User: How can a binder cover a nonpolar patch on a protein while also satisfying the charged side chains and exposed loop backbone around it? That is the problem posed by this site on the electron transport protein SCO1/SenC from Burkholderiaceae.

The target sequence is: MTALTRRKILRATALAVTAAVSPKVYAQHGNMGPVRPPVRLTDVSVVDQTGTTRPLEELLREGVTAVQTIYTGCSSVCPLQGALFGAVQDRMLQARTRYPIRLLSIGIDPFGDVPSALREWLARFNAGPGWDAVTLAPDAVDRTRAELAGRASLPSNIADHSTQVYCFDHNAMLRWRSADFPRVEEVCDVLGALGV

The starting minibinder, of 90 residues, is: NEEKLTRPELQEFVEKFTNFIHENDLTVEQINDYIEFYEKTKNAGGEPLSEAFFEEYFKNHPEVSEEQRQAIREFFQNPRMKELLDKFLQ

A model of the two together, with the target as the first chain:
């Protein structure tokens, strides 16, 4: 039995207990930790880095997915978010899970996050198969951001966007929200647990 | 090569940086402001990581404790971390 397997079990147990006894956490500053009850996003059409239009829910059903929001014109926090997903990708290539692990970067600046910009961003962080980037239609941005964060509204300034990671199960249900700038190991542990 | 992080370098940087953030309870606003100030200083031909650089950053972030200030200096003045940060921000 590896230390990672034992650690995954202990962390999942602690998160479940914390969520059960920490009422109102999401009422003050948005939820982090296990999402109970699970959330299904309002489905929207997205355009991926190849220019293909697809329902977001269809992408989320392709496996267990870690989601982040980005904008490709960002010079501050987005490079850190990209690096985090790059490290998660490298760790999860060795994961033995029942459902495929996927990464999804959702661009929230639809006029700047065009397919070519998404491709350049993915290339910058050495994204391989299973890591896609998409952009939202302008009228879907605010609602999708709010649903991911579990908040009624978010600031309209995209420079203040969330640095949380949102993990979905294979049925496209949101199961977990990280703190801002989560540790790579924590994201990998959650994905591994969901992918059993 | 040296213009871009290799996969091991990227993993080292992001793991150390996210651990540093959480060990010192840094906020998204503090990180955003730090990175923006670092890039602005560098683009203007200034010296990021100088004493003047840190004094100006901390002036705008008085909530950062003395323990946090020392940790920030030590982390970013580490030559390895500076090298990785510079490659990362290219």
């Amino acid at each position: 039995m590896t230390a990672l397997t034992r650690r995954k079990i202990l962390r999942a147990t602690a998160l479940a207990v914390t969520a059960a006894v920490s009422p109102k956490v999401y009422a003050q500053h948005g939820n982090m930790g296990p999402v109970r009850p699970p959330v299904r996003l309002t489905d929207v059409s997205v355009v991926d880095q190849t220019g293909t239009t697809r329902p977001l829910e269809e992408l989320l059903r392709e496996g267990v997915t870690a989601v982040q929001t980005i904008y490709t014109g960002c010079s501050s926090v987005c490079p850190l978010q990209g690096a985090l997903f790059g490290a998660v990708q490298d760790r999860m290539l060795q994961a033995r899970t029942r459902y495929p692990i996927r990464l999804l970067s959702i661009g929230i600046d639809p006029f700047g996050d065009v397919p070519s910009a998404l491709r350049e961003w993915l290339a910058r962080f050495n994204a391989g198969p299973g890591w896609d980037a998409v952009t939202l239609a302008p009228d879907a941005v605010d609602r999708t951001r709010a649903e991911l964060a579990g908040r009624a509204s978010l600031p309209s300034n995209i420079a203040d966007h969330s640095t949380q990671v949102y993990c979905f199960d294979h049925n496209a249900m949101l199961r977990w929200r990280s703190a801002d700038f989560p540790r790579v190991e924590e994201v990998c542990d959650v994905l591994g647990a969901l992918g059993v | 090569n040296e213009e871009k992080l290799t996969r091991p370098e990227l993993q080292e940087f992001v793991e150390k940086f996210t651990n540093f953030i959480h060990e010192n309870d840094l906020t998204v606003e503090q990180i955003n402001d730090y990175i923006e100030f670092y890039e602005k200083t560098k683009n203007a031909g200034g010296e990021p990581l100088s004493e003047a650089f840190f004094e100006e950053y901390f002036k705008n972030h008085p909530e950062v404790s003395e323990e946090q200030r020392q940790a920030i200096r030590e982390f970013f003045q580490n030559p390895r971390m500076k090298e990785l940060l510079d490659k990362f921000l290219q």

Advisor: Everything said here about structures and binding comes from computed predictions, not measurements. The binder's first helix lies across the target's nonpolar Leu80, Ala83, Leu84 and Phe181, with polar links to the target's Asp90, Arg91 and Arg183. Its second helix reaches target Ser76 and Val77, and Phe88 from its fifth helix joins the patch. This design is the current lead until a variant outranks it.

User: What happens on changing the binder's histidine 22 to glutamate and isoleucine 35 to lysine together?

Advisor: Predicted affinity falls sharply. His22, in the first helix, hydrogen-bonds to the backbone of target Asp180 and Phe181 and rests against Phe181 and Arg183. Ile35, in the second helix, touches target Ser76. The variant has no reliably modelled placement, and the loss cannot be assigned to either new charge alone.

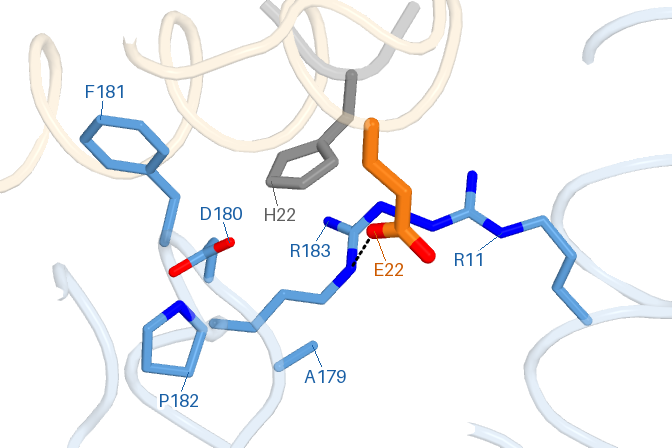
Histidine 22 to glutamate, with the old side chain gray, the new one orange, and target residues including Asp180, Phe181 and Arg183 blue. Here and below, any dashes link polar atoms that lie close in one sampled model; only those that persist from model to model count as bonds in the text.

User: And histidine 22 to tryptophan, by itself?

Advisor: This is predicted to impair binding. Trp22 still leans on target Arg183, but the backbone hydrogen bonds and the Phe181 contact disappear. The larger ring probably cannot position its nitrogen as histidine does.

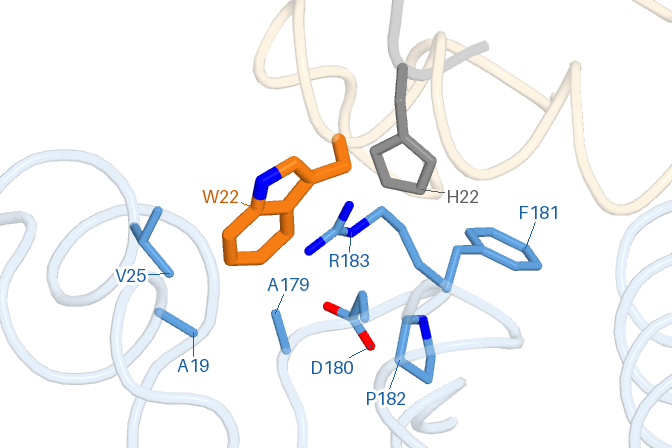
Histidine 22 to tryptophan, beside the target loop from Ala179 to Arg183.

User: What about glutamine 90 to tyrosine?

Advisor: Predicted affinity is essentially unchanged, so the replacement is not kept. Gln90, at the binder's tail, only grazes target Arg124, and tyrosine finds no lasting partner. Binder Arg7 gains a contact with target Asn126, to no evident benefit.

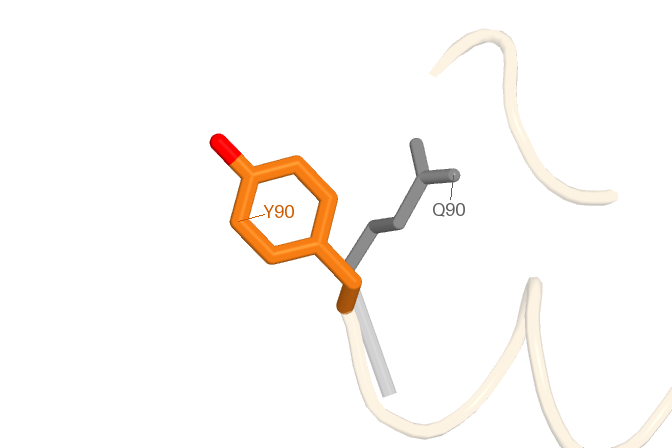
Glutamine 90 to tyrosine, with the old binder overlaid on the new pose and no target residue near enough to draw.

User: How does valine 14 to tryptophan fare?

Advisor: It comes out far behind in the prediction. Val14 points from the first helix onto target Ala83 and Leu84, whereas tryptophan yields no trustworthy model of the complex. A bulky, rigid ring is presumably too much for the space between these helices.

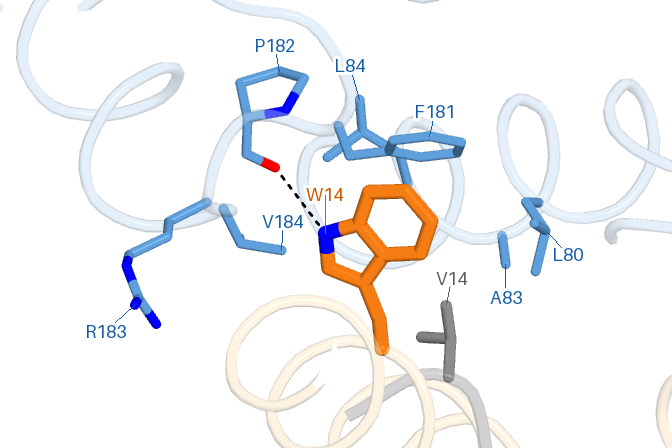
Valine 14 to tryptophan, among target residues including Leu80, Ala83, Leu84 and Phe181.

User: What does lysine 4 to proline do?

Advisor: The prediction stays about level, and the current lead stands. Proline restricts the backbone, but neither residue in this binder loop holds a contact with the target.

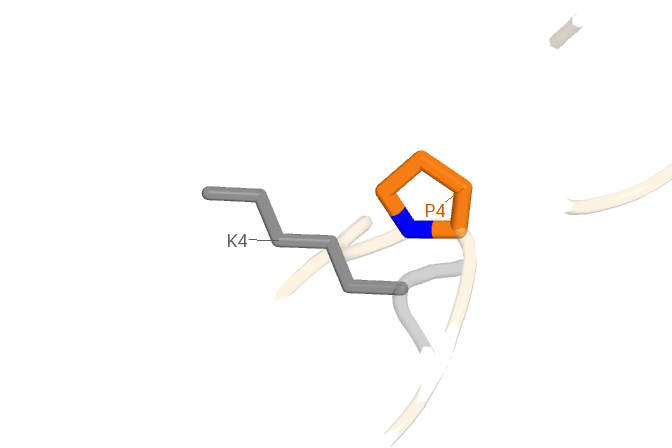
Lysine 4 to proline, with the old binder overlaid on the new pose and no target residue within drawing range.

User: And glutamate 15 to tryptophan?

Advisor: That replacement is computed to be unfavorable. Glu15, in the first helix, forms a salt bridge with target Arg91 and touches Val184. Tryptophan lies against target Val184 and Glu185, but this packing apparently does not repay the lost charge pair.

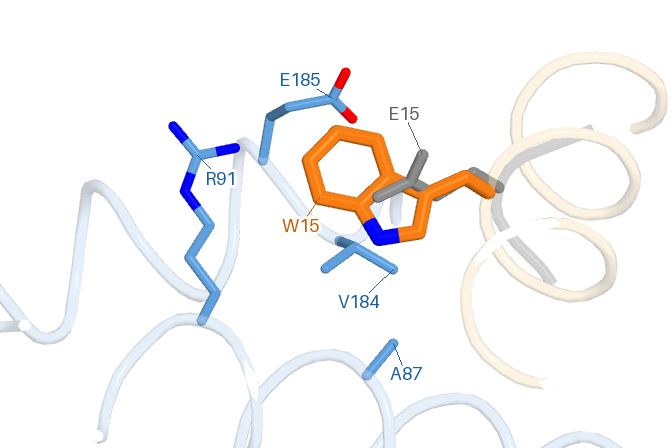
Glutamate 15 to tryptophan, with target Ala87, Arg91, Val184 and Glu185.

User: What follows from histidine 22 to tyrosine?

Advisor: Predicted affinity falls. Like tryptophan, tyrosine keeps the contact with target Arg183 and gives up the backbone hydrogen bonds. The binder also shifts, and its Phe88 leaves target Ala83. An aromatic ring alone seems insufficient here.

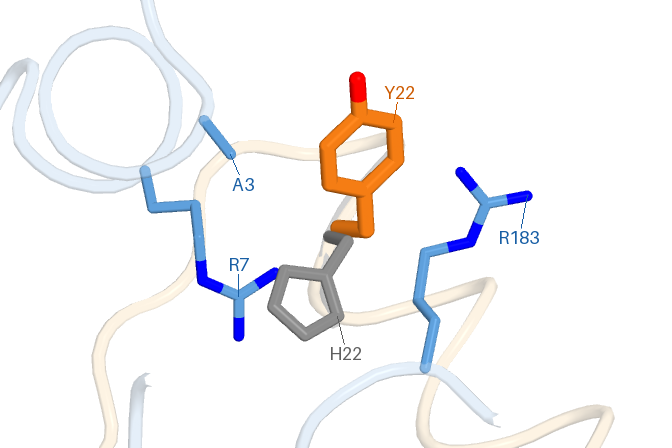
Histidine 22 to tyrosine, with the old binder overlaid on the new pose, and target Ala3, Arg7 and Arg183.

User: How about valine 28 to isoleucine?

Advisor: It is computed to be roughly neutral, so valine stays. From the second helix, Val28 touches target Thr163, Asp180 and Phe181, while isoleucine retains only Phe181. That may be the contact that matters most at this position.

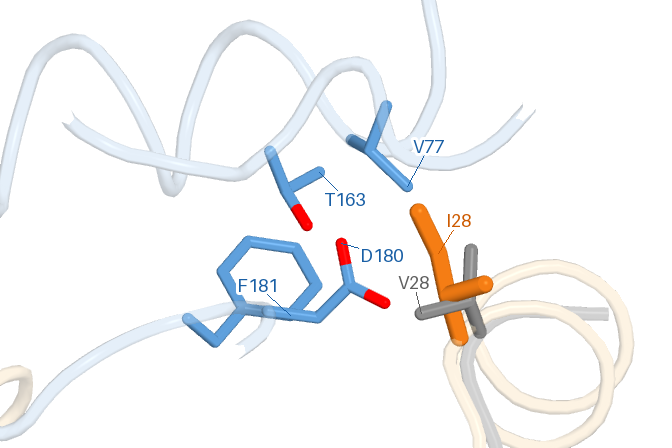
Valine 28 to isoleucine, with target Val77, Thr163, Asp180 and Phe181.

User: And histidine 22 to methionine?

Advisor: The result is a predicted loss. The complex is too uncertain for new contacts to be read, but methionine lacks the ring nitrogens that let histidine bond to the target backbone. Every variant at this position is consistent with a need for that compact polar ring.

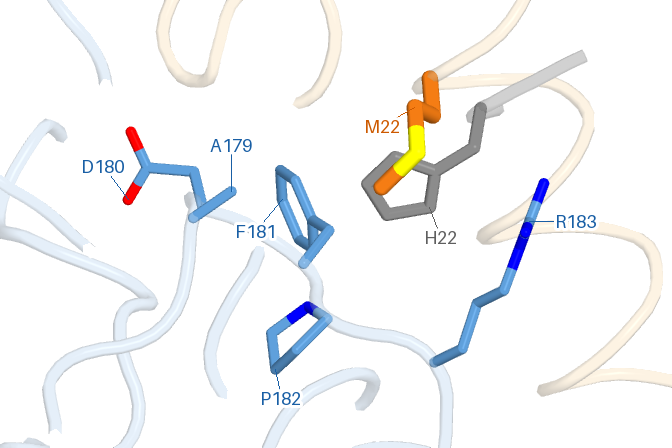
Histidine 22 to methionine, near target Asp180, Phe181, Pro182 and Arg183.

User: What happens with valine 14 to methionine?

Advisor: Predicted affinity rises, and this variant becomes the current lead. Met14 keeps target Ala83 and Leu84 and reaches on to Ala87. Its flexible, unbranched chain plausibly fills space that valine leaves empty and tryptophan cannot fit. Nearby, binder Arg7, Leu10 and Gln11 gain packing against target Asp90, Gly86 and Arg91, respectively, though binder Ile21 loses target Phe181.

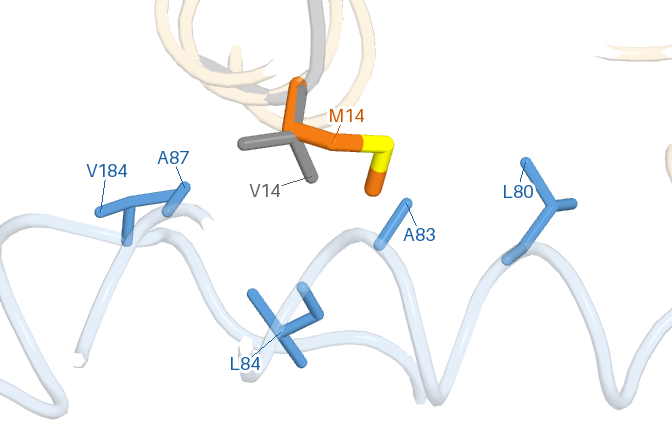
Valine 14 to methionine, with the old binder overlaid on the new pose, near target Ala83, Leu84 and Ala87.

User: What of asparagine 24 to histidine together with glutamate 67 to lysine?

Advisor: The pair roughly ties with the current lead in the prediction and is not carried forward. Position 24, in the first helix, has no persistent partner either way. Glu67, in the fourth, just brushes target Met1, and lysine makes no stable contact. The binder's placement shifts, but both positions appear peripheral.

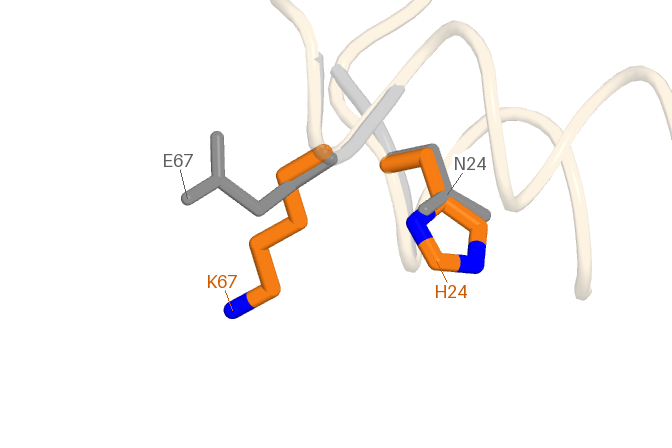
Asparagine 24 to histidine and glutamate 67 to lysine, with the old binder overlaid on the new pose and no target residue close enough to show.

User: And methionine 14 to glycine?

Advisor: There is a large predicted loss. Glycine only skims target Ala83 and Val184, so methionine's packing is gone. Binder Leu10 trades target Ala83 and Gly86 for Phe125, and binder Gln11 loses target Arg91. Binder Ile21 and Val28 regain target Phe181 and Thr163, respectively, without making up the difference. Glycine probably leaves a cavity and may also loosen the helix.

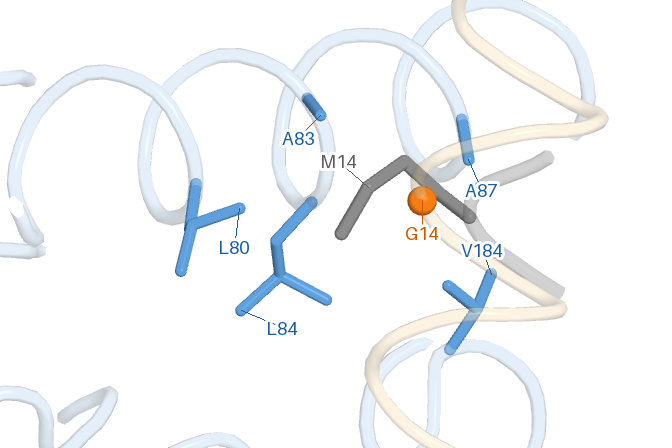
Methionine 14 to glycine, with target Leu80, Ala83, Leu84, Ala87 and Val184.

User: What does glutamate 23 to aspartate do?

Advisor: It is predicted to improve binding, and it joins Met14 in the current lead. Glu23, in the first helix, hardly meets target Arg183, whereas aspartate forms a salt bridge with it. The shorter side chain seems to place the same charge better. Elsewhere, binder Glu36 takes over from Asn32 in hydrogen-bonding to target Ser76.

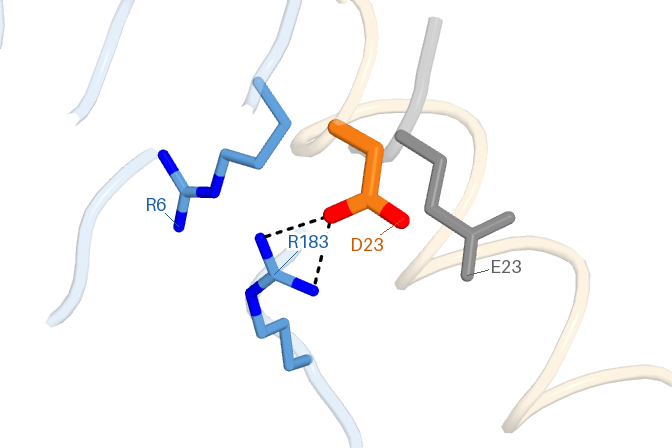
Glutamate 23 to aspartate, with target Arg6 and Arg183.

User: How does threonine 18 to methionine compare?

Advisor: It is computed to be strongly unfavorable. Thr18, in the first helix, fits against target Phe181 and Pro182 and hydrogen-bonds to the backbone of Val184. Methionine keeps only Phe181, and although binder Asn32 recovers its bond to target Ser76, that does not compensate. This spot likely calls for a small side chain with a hydroxyl.

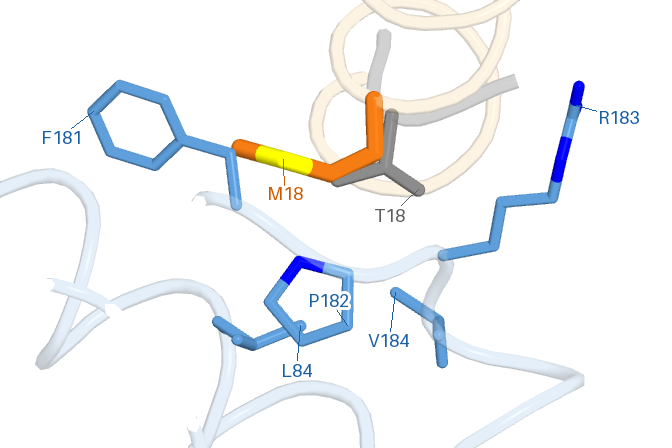
Threonine 18 to methionine, with target Leu84 and the stretch from Phe181 to Val184.

User: What about phenylalanine 17 to leucine combined with glutamate 36 to glutamine?

Advisor: This variant comes out ahead in the prediction, and both replacements enter the current lead. In the first helix, Phe17 lies against target Leu80 and Phe181, while leucine only grazes Leu80. In the second, position 36 exchanges its hydrogen bond to target Ser76 for one to the backbone of Ser75.

Binder Val28 gains target Val77, and binder Asn32 gains target Leu80 and a bond to the Ser76 backbone. Binder His22, Val28 and Phe88 lose packing against target Phe181, Asp180 and Pro79, respectively. The second helix may settle better against the serine loop, but neither replacement can be credited separately.

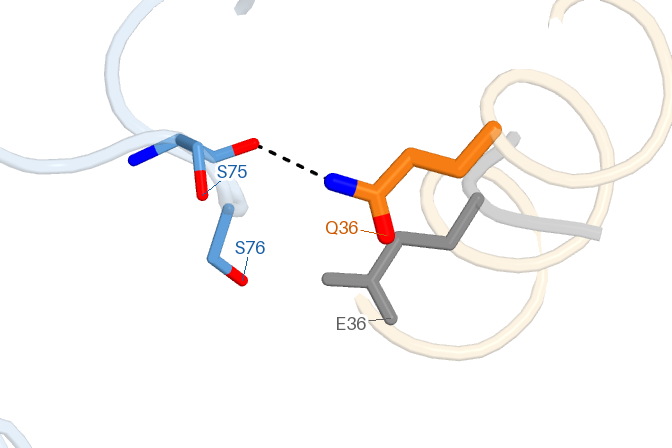
Glutamate 36 to glutamine, with target Ser75 and Ser76.

User: And glutamine 36 to leucine?

Advisor: Predicted affinity barely moves, and glutamine stays. Leucine loses the backbone hydrogen bond and makes only glancing contact with target Ser75, which suggests that this bond contributes little by itself.

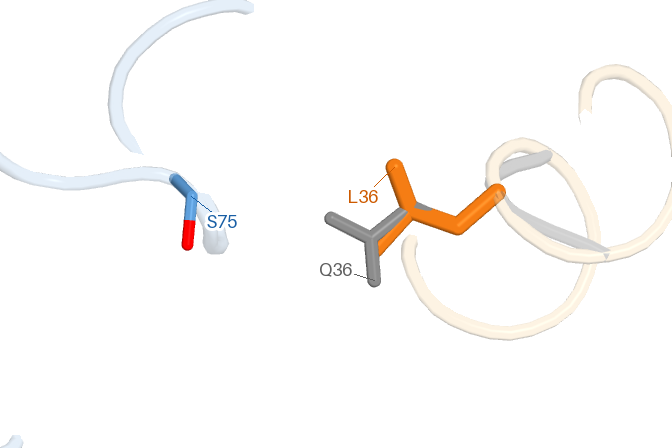
Glutamine 36 to leucine, with the old binder overlaid on the new pose, beside target Ser75.

User: Which design ranks best overall?

Advisor: It is the one combining valine 14 to methionine, phenylalanine 17 to leucine, glutamate 23 to aspartate and glutamate 36 to glutamine. It comes out far ahead of the start in the prediction, with a confidently modelled interface.

Its sequence is: NEEKLTRPELQEFMEKLTNFIHDNDLTVEQINDYIQFYEKTKNAGGEPLSEAFFEEYFKNHPEVSEEQRQAIREFFQNPRMKELLDKFLQ

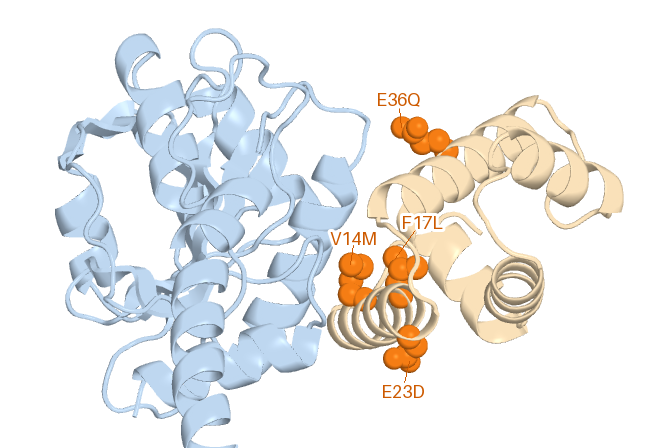
The whole final complex, with the target pale blue, the binder pale orange and the side chains that differ from the start as orange spheres.

User: So what does this target want from a binder?

Advisor: The predictions favor a first helix that combines fitted nonpolar packing with well-placed polar groups. Binder position 14 does best with a flexible hydrophobic side chain, methionine, against target Ala83, Leu84 and Ala87. Binder Thr18 and His22 supply hydrogen bonds to the target backbone at Asp180, Phe181 and Val184, while the acidic Glu15 and Asp23 pair with target Arg91 and Arg183.

In the best model, binder Ile21, Val28, Ile35 and Phe88 cover the patch around target Leu80 and Phe181, and binder Asn32 bonds to target Ser76. The binder's Leu17 and Gln36 are favored as a pair, though position 36 also tolerates leucine.

The predictions argue against glycine or tryptophan at binder position 14, and against trading the polar links at 15, 18 or 22 for larger, more hydrophobic side chains. The replacements at peripheral positions 4, 24, 67 and 90 offer no computed advantage.